User: The target is a PPC domain-containing protein from Bradyrhizobium.

Target sequence: MKSKTFNDGAERTFVLILDQGEEAFKSITEFADREKITGASISAIGAFSQAKVGWFDFAAKTYKPIEVREQCEVLSLLGDVAQGDDGKANVHLHAVLGLQDGTVRGGHLLSGSVQPTLEVTITEAVVHLRRKKRQDLGIALISI

Starting minibinder: DKQDELEAMVIIFDYQFENGISGIDMSALQSVGREVYEEAKENGIPLDTLDQVNAIAKRIIKKYQ

In silico complex, binder last:
Amino acid sequence: MKSKTFNDGAERTFVLILDQGEEAFKSITEFADREKITGASISAIGAFSQAKVGWFDFAAKTYKPIEVREQCEVLSLLGDVAQGDDGKANVHLHAVLGLQDGTVRGGHLLSGSVQPTLEVTITEAVVHLRRKKRQDLGIALISI
Amino acid sequence: DKQDELEAMVIIFDYQFENGISGIDMSALQSVGREVYEEAKENGIPLDTLDQVNAIAKRIIKKYQ
């Protein structure tokens, strides 16, 4: 386990309300870039009309796609904002999506079309976060 | 513009989604999308010309693999 204690100075907390037809990944990334967020946690609930999520296959070092082409409940959308290798905001989101029959789909969020709303909270960290590729795993993880 | 940069990221996610590109993660694909946008803009390539955008993506993805 790795941990780091941040200063408790004035961190910003943001609430975003996304409207029908907006795309969750794009909207959250646009906001993070506009507000110059370099480190934060993200949580959201709401609903999507459709979504795409991925499951990372460590053996193949690729995402296997899971497409949701139906109305779903956003039971969980959790993630972070970190600085990527290009120095820009890098948004990392995982979703749990409830289907009409009560089953779930989930994975790394690629896209989600909001219907009718998504309620997003972003809590800024005191210091920036950096996401760096772990060569042994073939994926980028937060480095502290 | 910012909307076009974000759209390019989603296009690159869809490209990986459709083609199962290995050796690259979602963090790197965000960076690829930003770079694809910049090259497409510099060369006057509309983002809806997917053959040309995907050709740019193939080249740029190699930098991150």

Every structure and every shift in binding here comes from computation, not measurement.

The first round is E7V+V10I. Binder E7 forms a salt bridge with target K26, and V10 packs against that same lysine. How is the variant predicted to bind compared with the starting design?

Reply: Much more weakly, so the start remains the baseline. No reliable pose emerges. Valine cannot pair with a lysine's charge, which may matter, but the bulkier isoleucine could also contribute.

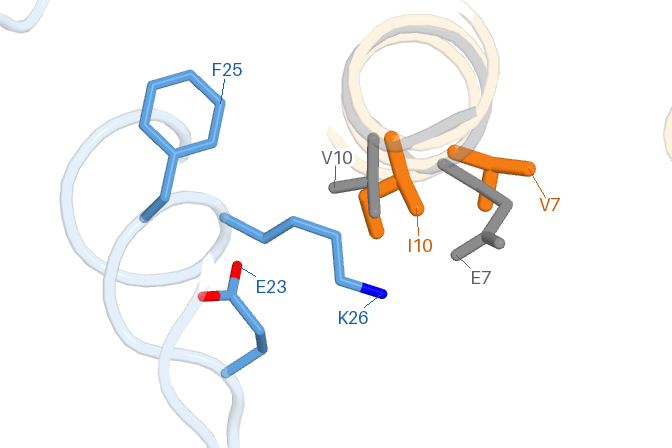
E7V and V10I laid onto the earlier pose near target E23, F25 and K26, with old side chains gray, new ones orange and target residues blue. Only one of the repeated predictions is pictured each time, with dashes for its possible hydrogen bonds; the text goes by what most predictions agree on, which may be fewer bonds.

User: Next is M9R+F13L+G20D. M9 rests on target F25, F13 on target F25 and L110, and G20 grazes target T62. Is the interaction likely to be reinforced?

Reply: No, it is likely to be badly undermined, and the baseline stays. The binder has no convincing placement. Both changes in the first helix alter contacts with a hydrophobic patch, while the loop loses a flexible glycine, so the cause is unresolved.

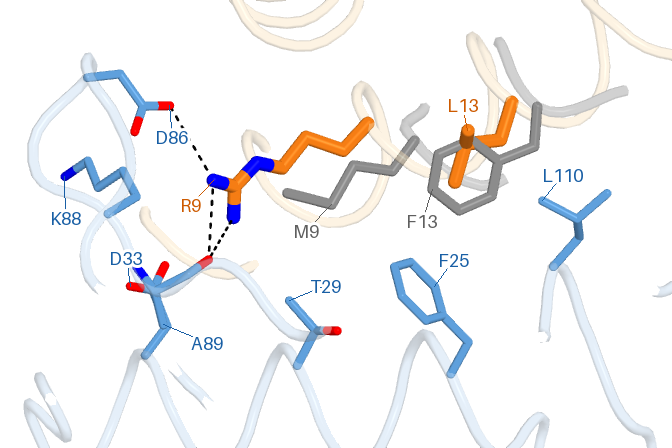
M9R and F13L with target residues including F25, T29 and L110.

User: E5 sits near the like-charged target D33. Q30 packs on target F25 and N90 and hydrogen-bonds to the backbone of target V91. What does E5R+Q30M do to the interaction?

Reply: It is predicted to loosen it greatly and is dropped. The pose is uncertain. Arginine should relieve the repulsion, but methionine cannot replace glutamine's hydrogen bonding, which may cost more.

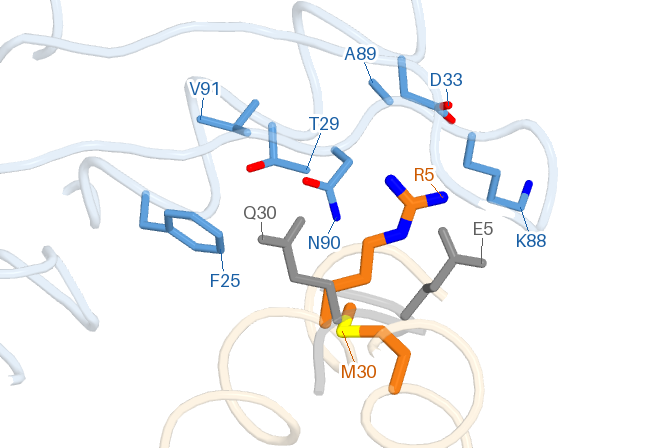
E5R and Q30M with target residues including D33, N90 and V91.

User: How would you describe the impact of L6F+M9R+F17Y? L6 lies against target K26, T29 and E30, M9 against target F25, and F17 against target P65, E67 and L110.

Reply: Positive, most likely, and this becomes the baseline. F6 keeps the leucine's partners and adds target F25. R9 packs on target F25 and L110 and hydrogen-bonds to the L110 backbone, while Y17 lies on target K64 and P65. Binder D4 gains a salt bridge with target K26, though binder K2 loses its contacts.

Arginine plausibly suits this spot because its stem covers hydrophobic surface while its tip reaches the backbone. No single change can take the credit, but M9R is evidently tolerable in this company.

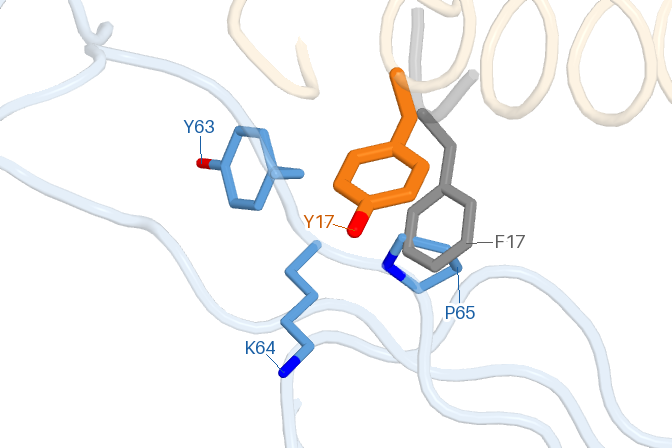
F17Y near target Y63, K64 and P65, with the old binder laid onto the new pose.

User: R9 now has that packing and backbone bond, and S22 leans on target K61. Does R9I+S22M improve complementarity?

Reply: No, predicted binding worsens sharply, so the baseline holds. I9 only brushes target L110, and M22 makes scant contact with target A60 and K61. Isoleucine probably lacks the reach, and it has no side-chain hydrogen-bond donor, though S22M may share the blame.

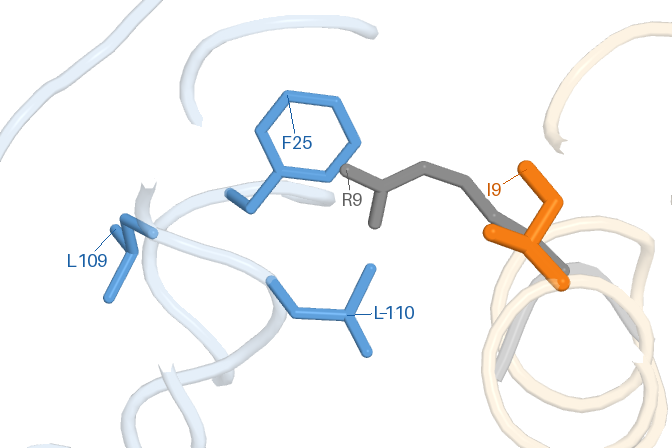
R9I beside target F25, L109 and L110.

User: Consider F13E+Q30M+Y64W. F13 packs on target K52, Y63, P65 and L110. Q30 hydrogen-bonds to target N90 and the A89 backbone, and the backbone of binder Y64 bonds to target K133. Is this an improvement or a regression?

Reply: A large predicted regression, and it is discarded. No trustworthy complex forms in the model. Placing a charge against largely nonpolar surface and again removing the Q30 amide are both plausible costs.

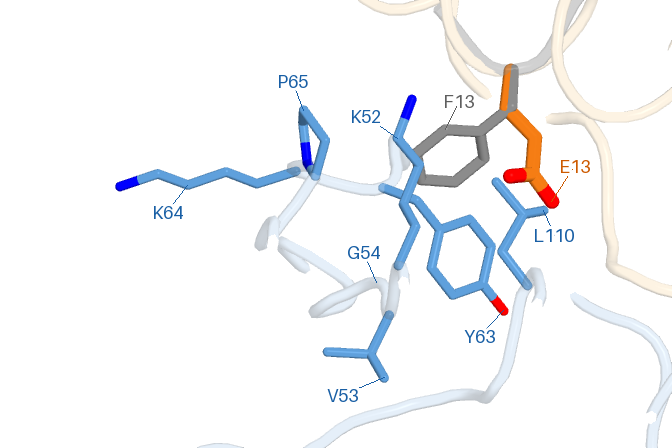
F13E laid onto the earlier pose near target K52, Y63, P65 and L110.

User: F6 covers target F25, K26, T29 and E30, while R9 and F13 both touch target L110. How does F6A+R9Q+F13I bind compared with the baseline?

Reply: Far more weakly, by prediction, and nothing is kept. The binding mode is unclear. Shrinking three side chains along one helix face may remove too much packing at once.

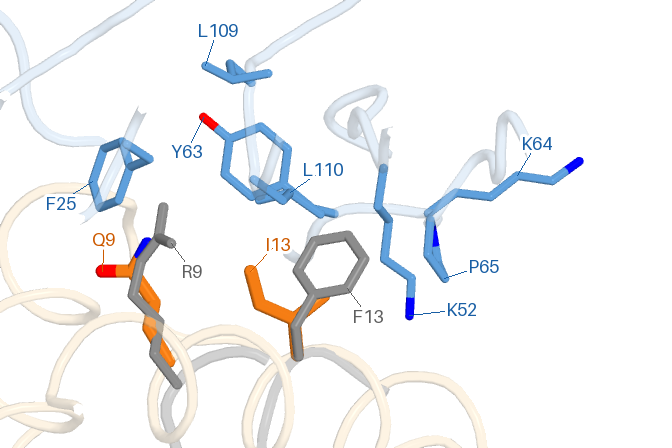
R9Q and F13I with target residues including F25, Y63 and L110.

User: F6Q+Q65Y replaces that same F6 ring, along with binder Q65, which hardly reaches target K133. Is the interaction likely to be reinforced?

Reply: No, likely undermined, so the baseline is unchanged. Q6 still touches target F25 and K26 and hydrogen-bonds to target E23 and the L110 backbone, but it leaves T29 and E30. Y65 remains marginal. The new polar bonds seem not to repay the lost aromatic packing.

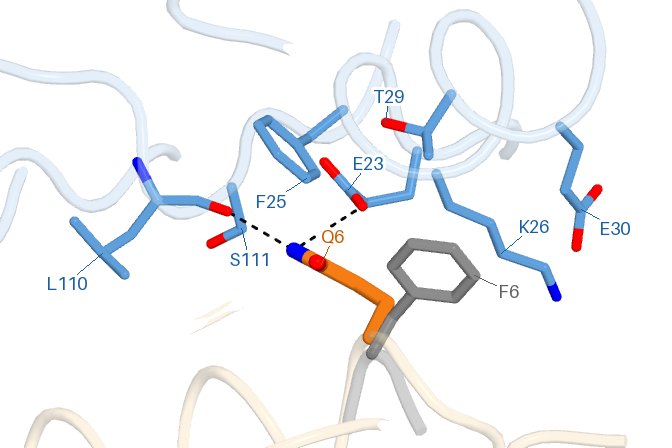
F6Q among target E23, F25, K26, T29, E30 and L110.

User: D4 pairs with target K26, R9 holds target F25 and L110, and Y17 rests on target K64 and P65. What does D4E+R9D+Y17M do?

Reply: It loosens the modelled interaction severely and is set aside. The binder's position is left in doubt. R9D is a natural suspect, since short, negative aspartate can neither cover the patch nor donate to a backbone carbonyl, but it is not tested alone.

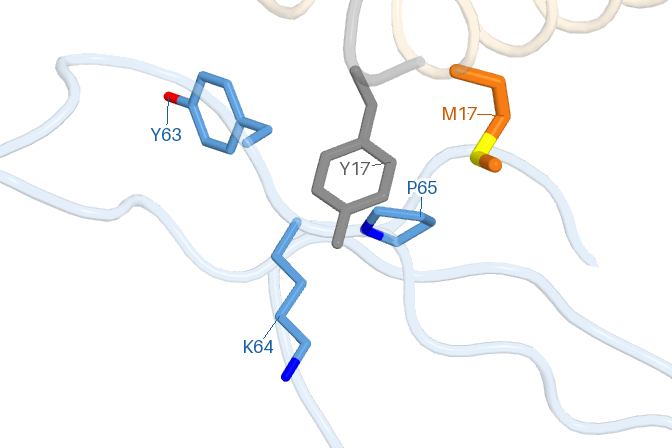
Y17M laid onto the earlier pose beside target Y63, K64 and P65.

User: What is the impact of F13A+Q16I? F13 contacts target K52, Y63, P65 and L110, and Q16 only skims target T62 and Y63.

Reply: Most likely positive, and both changes enter the baseline. A13 touches just target L110, and I16 scarcely meets target T62. Binder R9 adds a bond to the target L109 backbone, D4 packs on target K26, and V10 shifts from target L110 to K52.

A small, helix-friendly alanine may let the helix settle more favorably, although Q16I could contribute. The ring at position 13 is apparently dispensable, despite its broad contact.

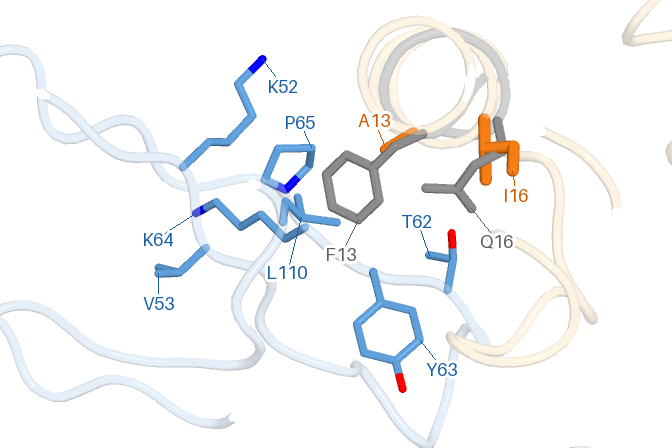
F13A and Q16I with target residues including K52, T62, Y63 and L110.

User: A13 sits on target L110, and Y17 on target K64 and P65. R34 forms a salt bridge with target D86 and packs against the like-charged target K88. Does A13M+Y17N+R34M improve complementarity?

Reply: No, binding is expected to worsen greatly, and the baseline stands. There is no dependable pose to inspect. Added bulk at 13, the lost ring at 17 and the lost charge at 34 could each be responsible.

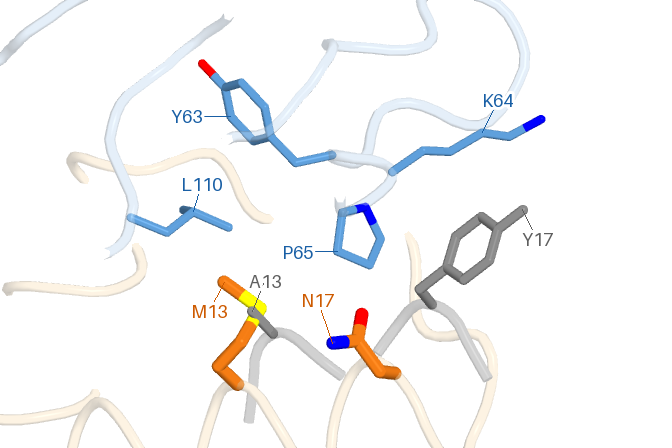
A13M and Y17N near target Y63, K64, P65 and L110.

User: Binder L29 glances off target L110, and Y64 bonds to target K133 through its backbone. Is L29T+Y64F an improvement or a regression?

Reply: A predicted regression, so it is not adopted. Neither new residue keeps a steady target contact, and binder D25 loses its packing on target I139 and its bond to the A140 backbone. The effect may be indirect, through how the binder's helices pack together.

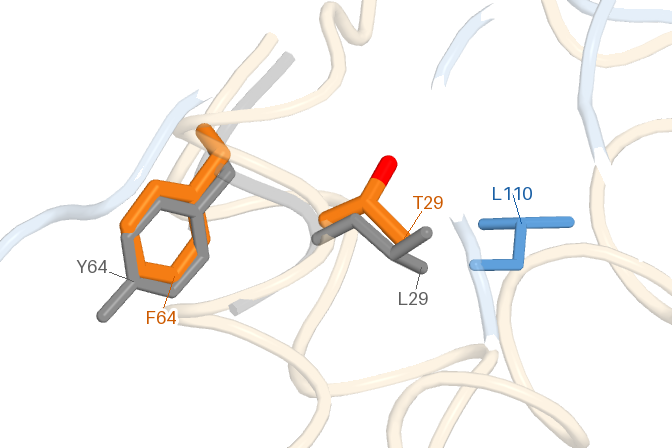
L29T and Y64F with target L110.

User: I24 lightly touches target K61 and Y63. D25 packs on target I139 and A140 and bonds to the A140 backbone, and M26 nestles against target Y63, H108 and L110. How does I24W+D25W+M26H compare with the baseline?

Reply: It is predicted to bind far more weakly and is rejected. W24 makes a backbone bond with target K61, W25 lies on target K133, G138 and I139, and H26 bonds to target H108 and the V91 backbone. However, the A140 bond goes, as do the binder's I21 bond to target T62, S22 packing on target K61 and S27 bond to target N90. Two bulky rings probably displace the loop.

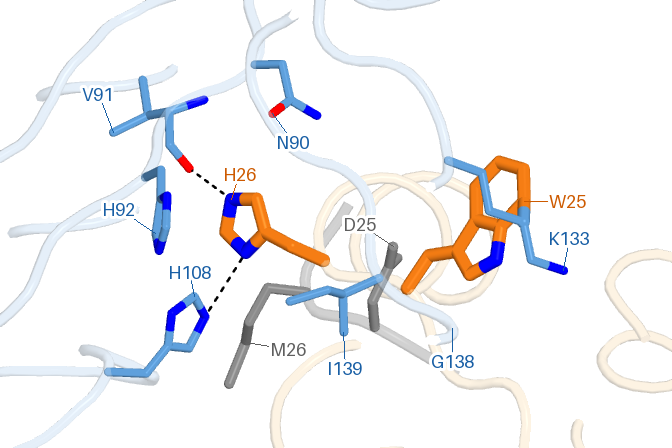
D25W and M26H with target residues including V91, H108, K133 and I139.

User: D25R alone replaces that aspartate at target I139 and A140. Is the interaction likely to be reinforced?

Reply: No, likely undermined to a large degree, and D25 stays. R25 touches target K133 and A140, but the backbone bond is gone, along with binder S27's bond to target N90. This isolates position 25. A short hydrogen-bond acceptor seems to hold the start of the second helix in place, and arginine also brings positive charge beside a lysine.

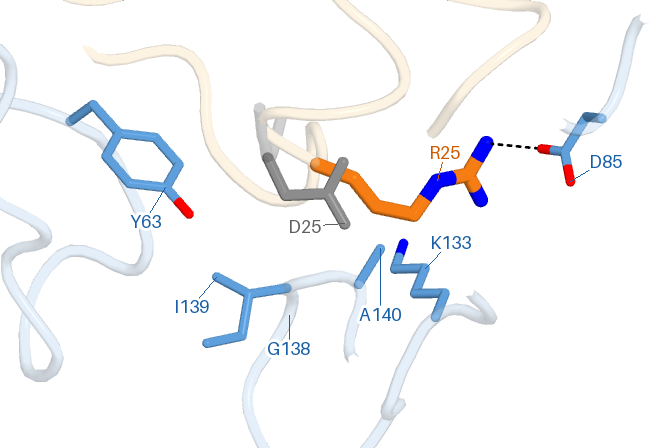
D25R with target residues including K133, I139 and A140.

User: Binder K58, in the third helix, has no lasting contact with the target. What does K58E do?

Reply: Nothing notable; the predicted interaction holds, and the baseline keeps K58. E58 makes no steady contact either, which probably explains why reversing the charge matters so little.

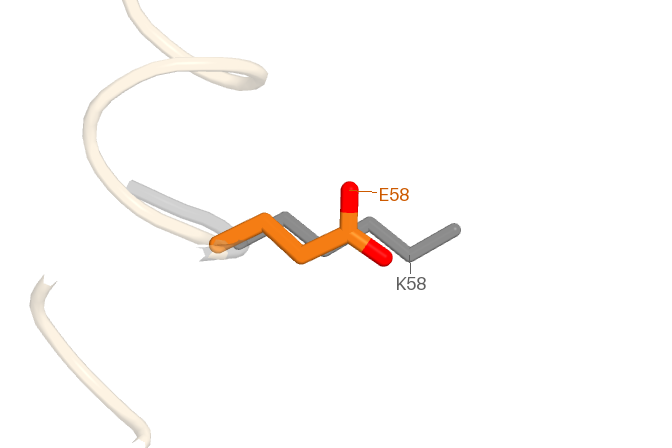
K58E, with no target residue close enough to be drawn.

User: Q3, near the binder's N-terminus, also has no steady target contact in the baseline. How would you describe the impact of Q3Y?

Reply: Positive, most likely, and it joins the baseline. Y3 makes no stable contact itself. Elsewhere, binder V10 regains target L110, and Q30 packs on target F25 and bonds to the V91 backbone, while D4 packs less on target K26. The contacts do not explain how the tyrosine brings this about.

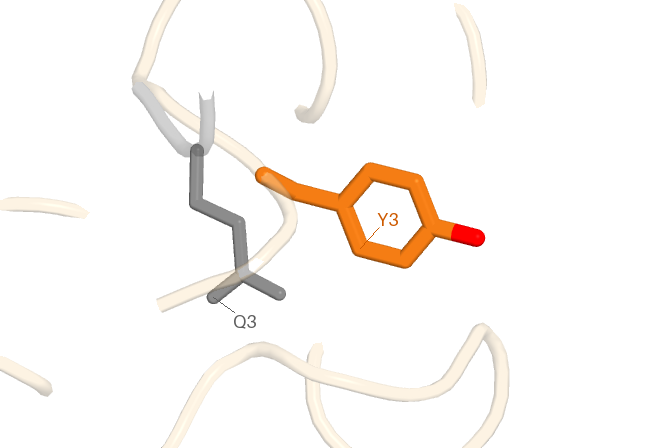
Q3Y, with no target residue near enough to be shown.

User: A13 touches target L110, and R34 now pairs with target D33 and D86 while lying against K88. Does A13Y+R34M improve complementarity?

Reply: No, predicted binding falls steeply, and the baseline is retained. The model finds no credible arrangement. R34M again removes charge pairing, but it again comes with a larger residue at 13, so their effects cannot be separated.

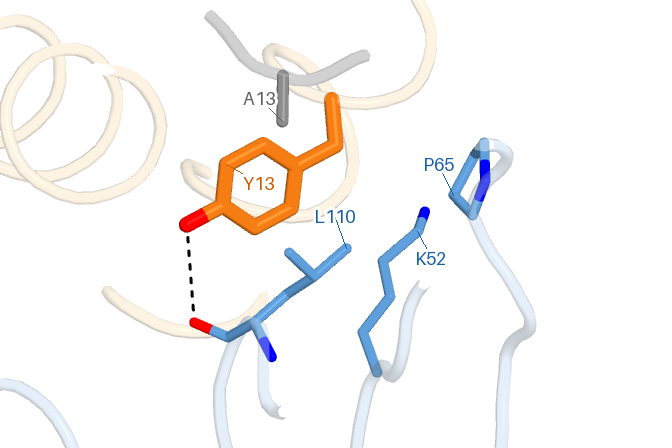
A13Y near target K52, P65 and L110.

User: F6 covers target F25, K26, T29 and E30. D14 forms a salt bridge with target K52 near the like-charged E67, and D25 holds target I139 and A140. Is F6W+D14N+D25I an improvement or a regression?

Reply: A large regression in predicted binding, so it is not kept. W6 preserves the packing and adds a hydrogen bond to target E30, but N14 loses the salt bridge. I25 packs on target I139 and A140 without the backbone bond, and binder S27 again lets go of target N90. The losses at 14 and 25 seem likelier causes than the tryptophan.

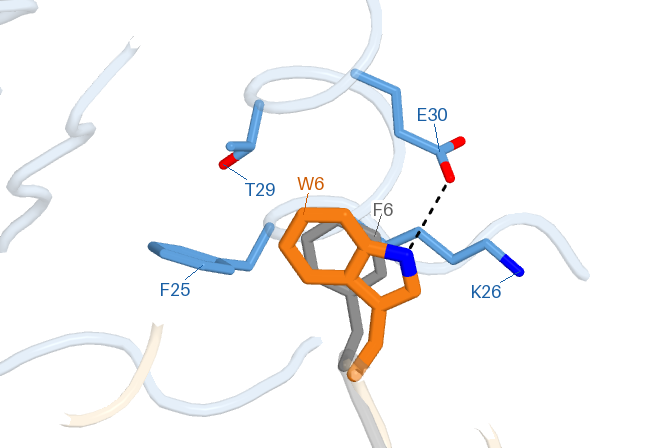
F6W against target F25, K26, T29 and E30.

User: Which design is best overall, and what does this target want from a binder?

Reply: The best carries Q3Y+L6F+M9R+F13A+Q16I+F17Y. It is predicted to bind far better than the start, with a confidently modelled interface.

Final sequence: DKYDEFEARVIIADYIYENGISGIDMSALQSVGREVYEEAKENGIPLDTLDQVNAIAKRIIKKYQ

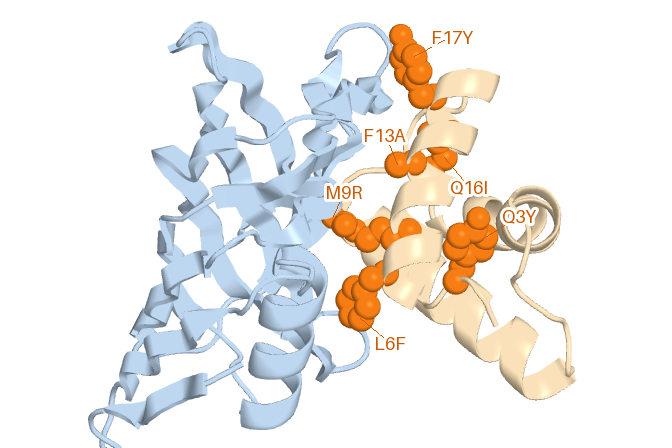
The whole final complex, with the target pale blue, the binder pale orange and side chains that differ from the start as orange spheres.

The predictions favor covering the target's hydrophobic F25 and L110 while hydrogen-bonding to nearby backbone. On the binder's first helix, that means an aromatic ring at 6, arginine at 9, valine at 10 and a small alanine at 13, with Y17 on target K64 and P65. Binder M26 adds flexible, nonpolar packing against target Y63, H108 and L110.

Around that patch, they favor a compact loop whose backbone bonds to target K61 and T62, aspartate at 25 for the target A140 backbone, and polar S27 and Q30 for target N90 and its neighbors. Salt bridges join binder D4 to target K26, D14 to target K52, and R34 to target D33 and D86. Tyrosine at 3 is favored for unclear reasons.

The clearest thing to avoid is arginine at 25, and the other replacements there also lose the backbone bond. Variants that shrink F6, replace R9, enlarge A13 or put methionine at 30 or 34 are disfavored too, although that evidence comes only from combined changes.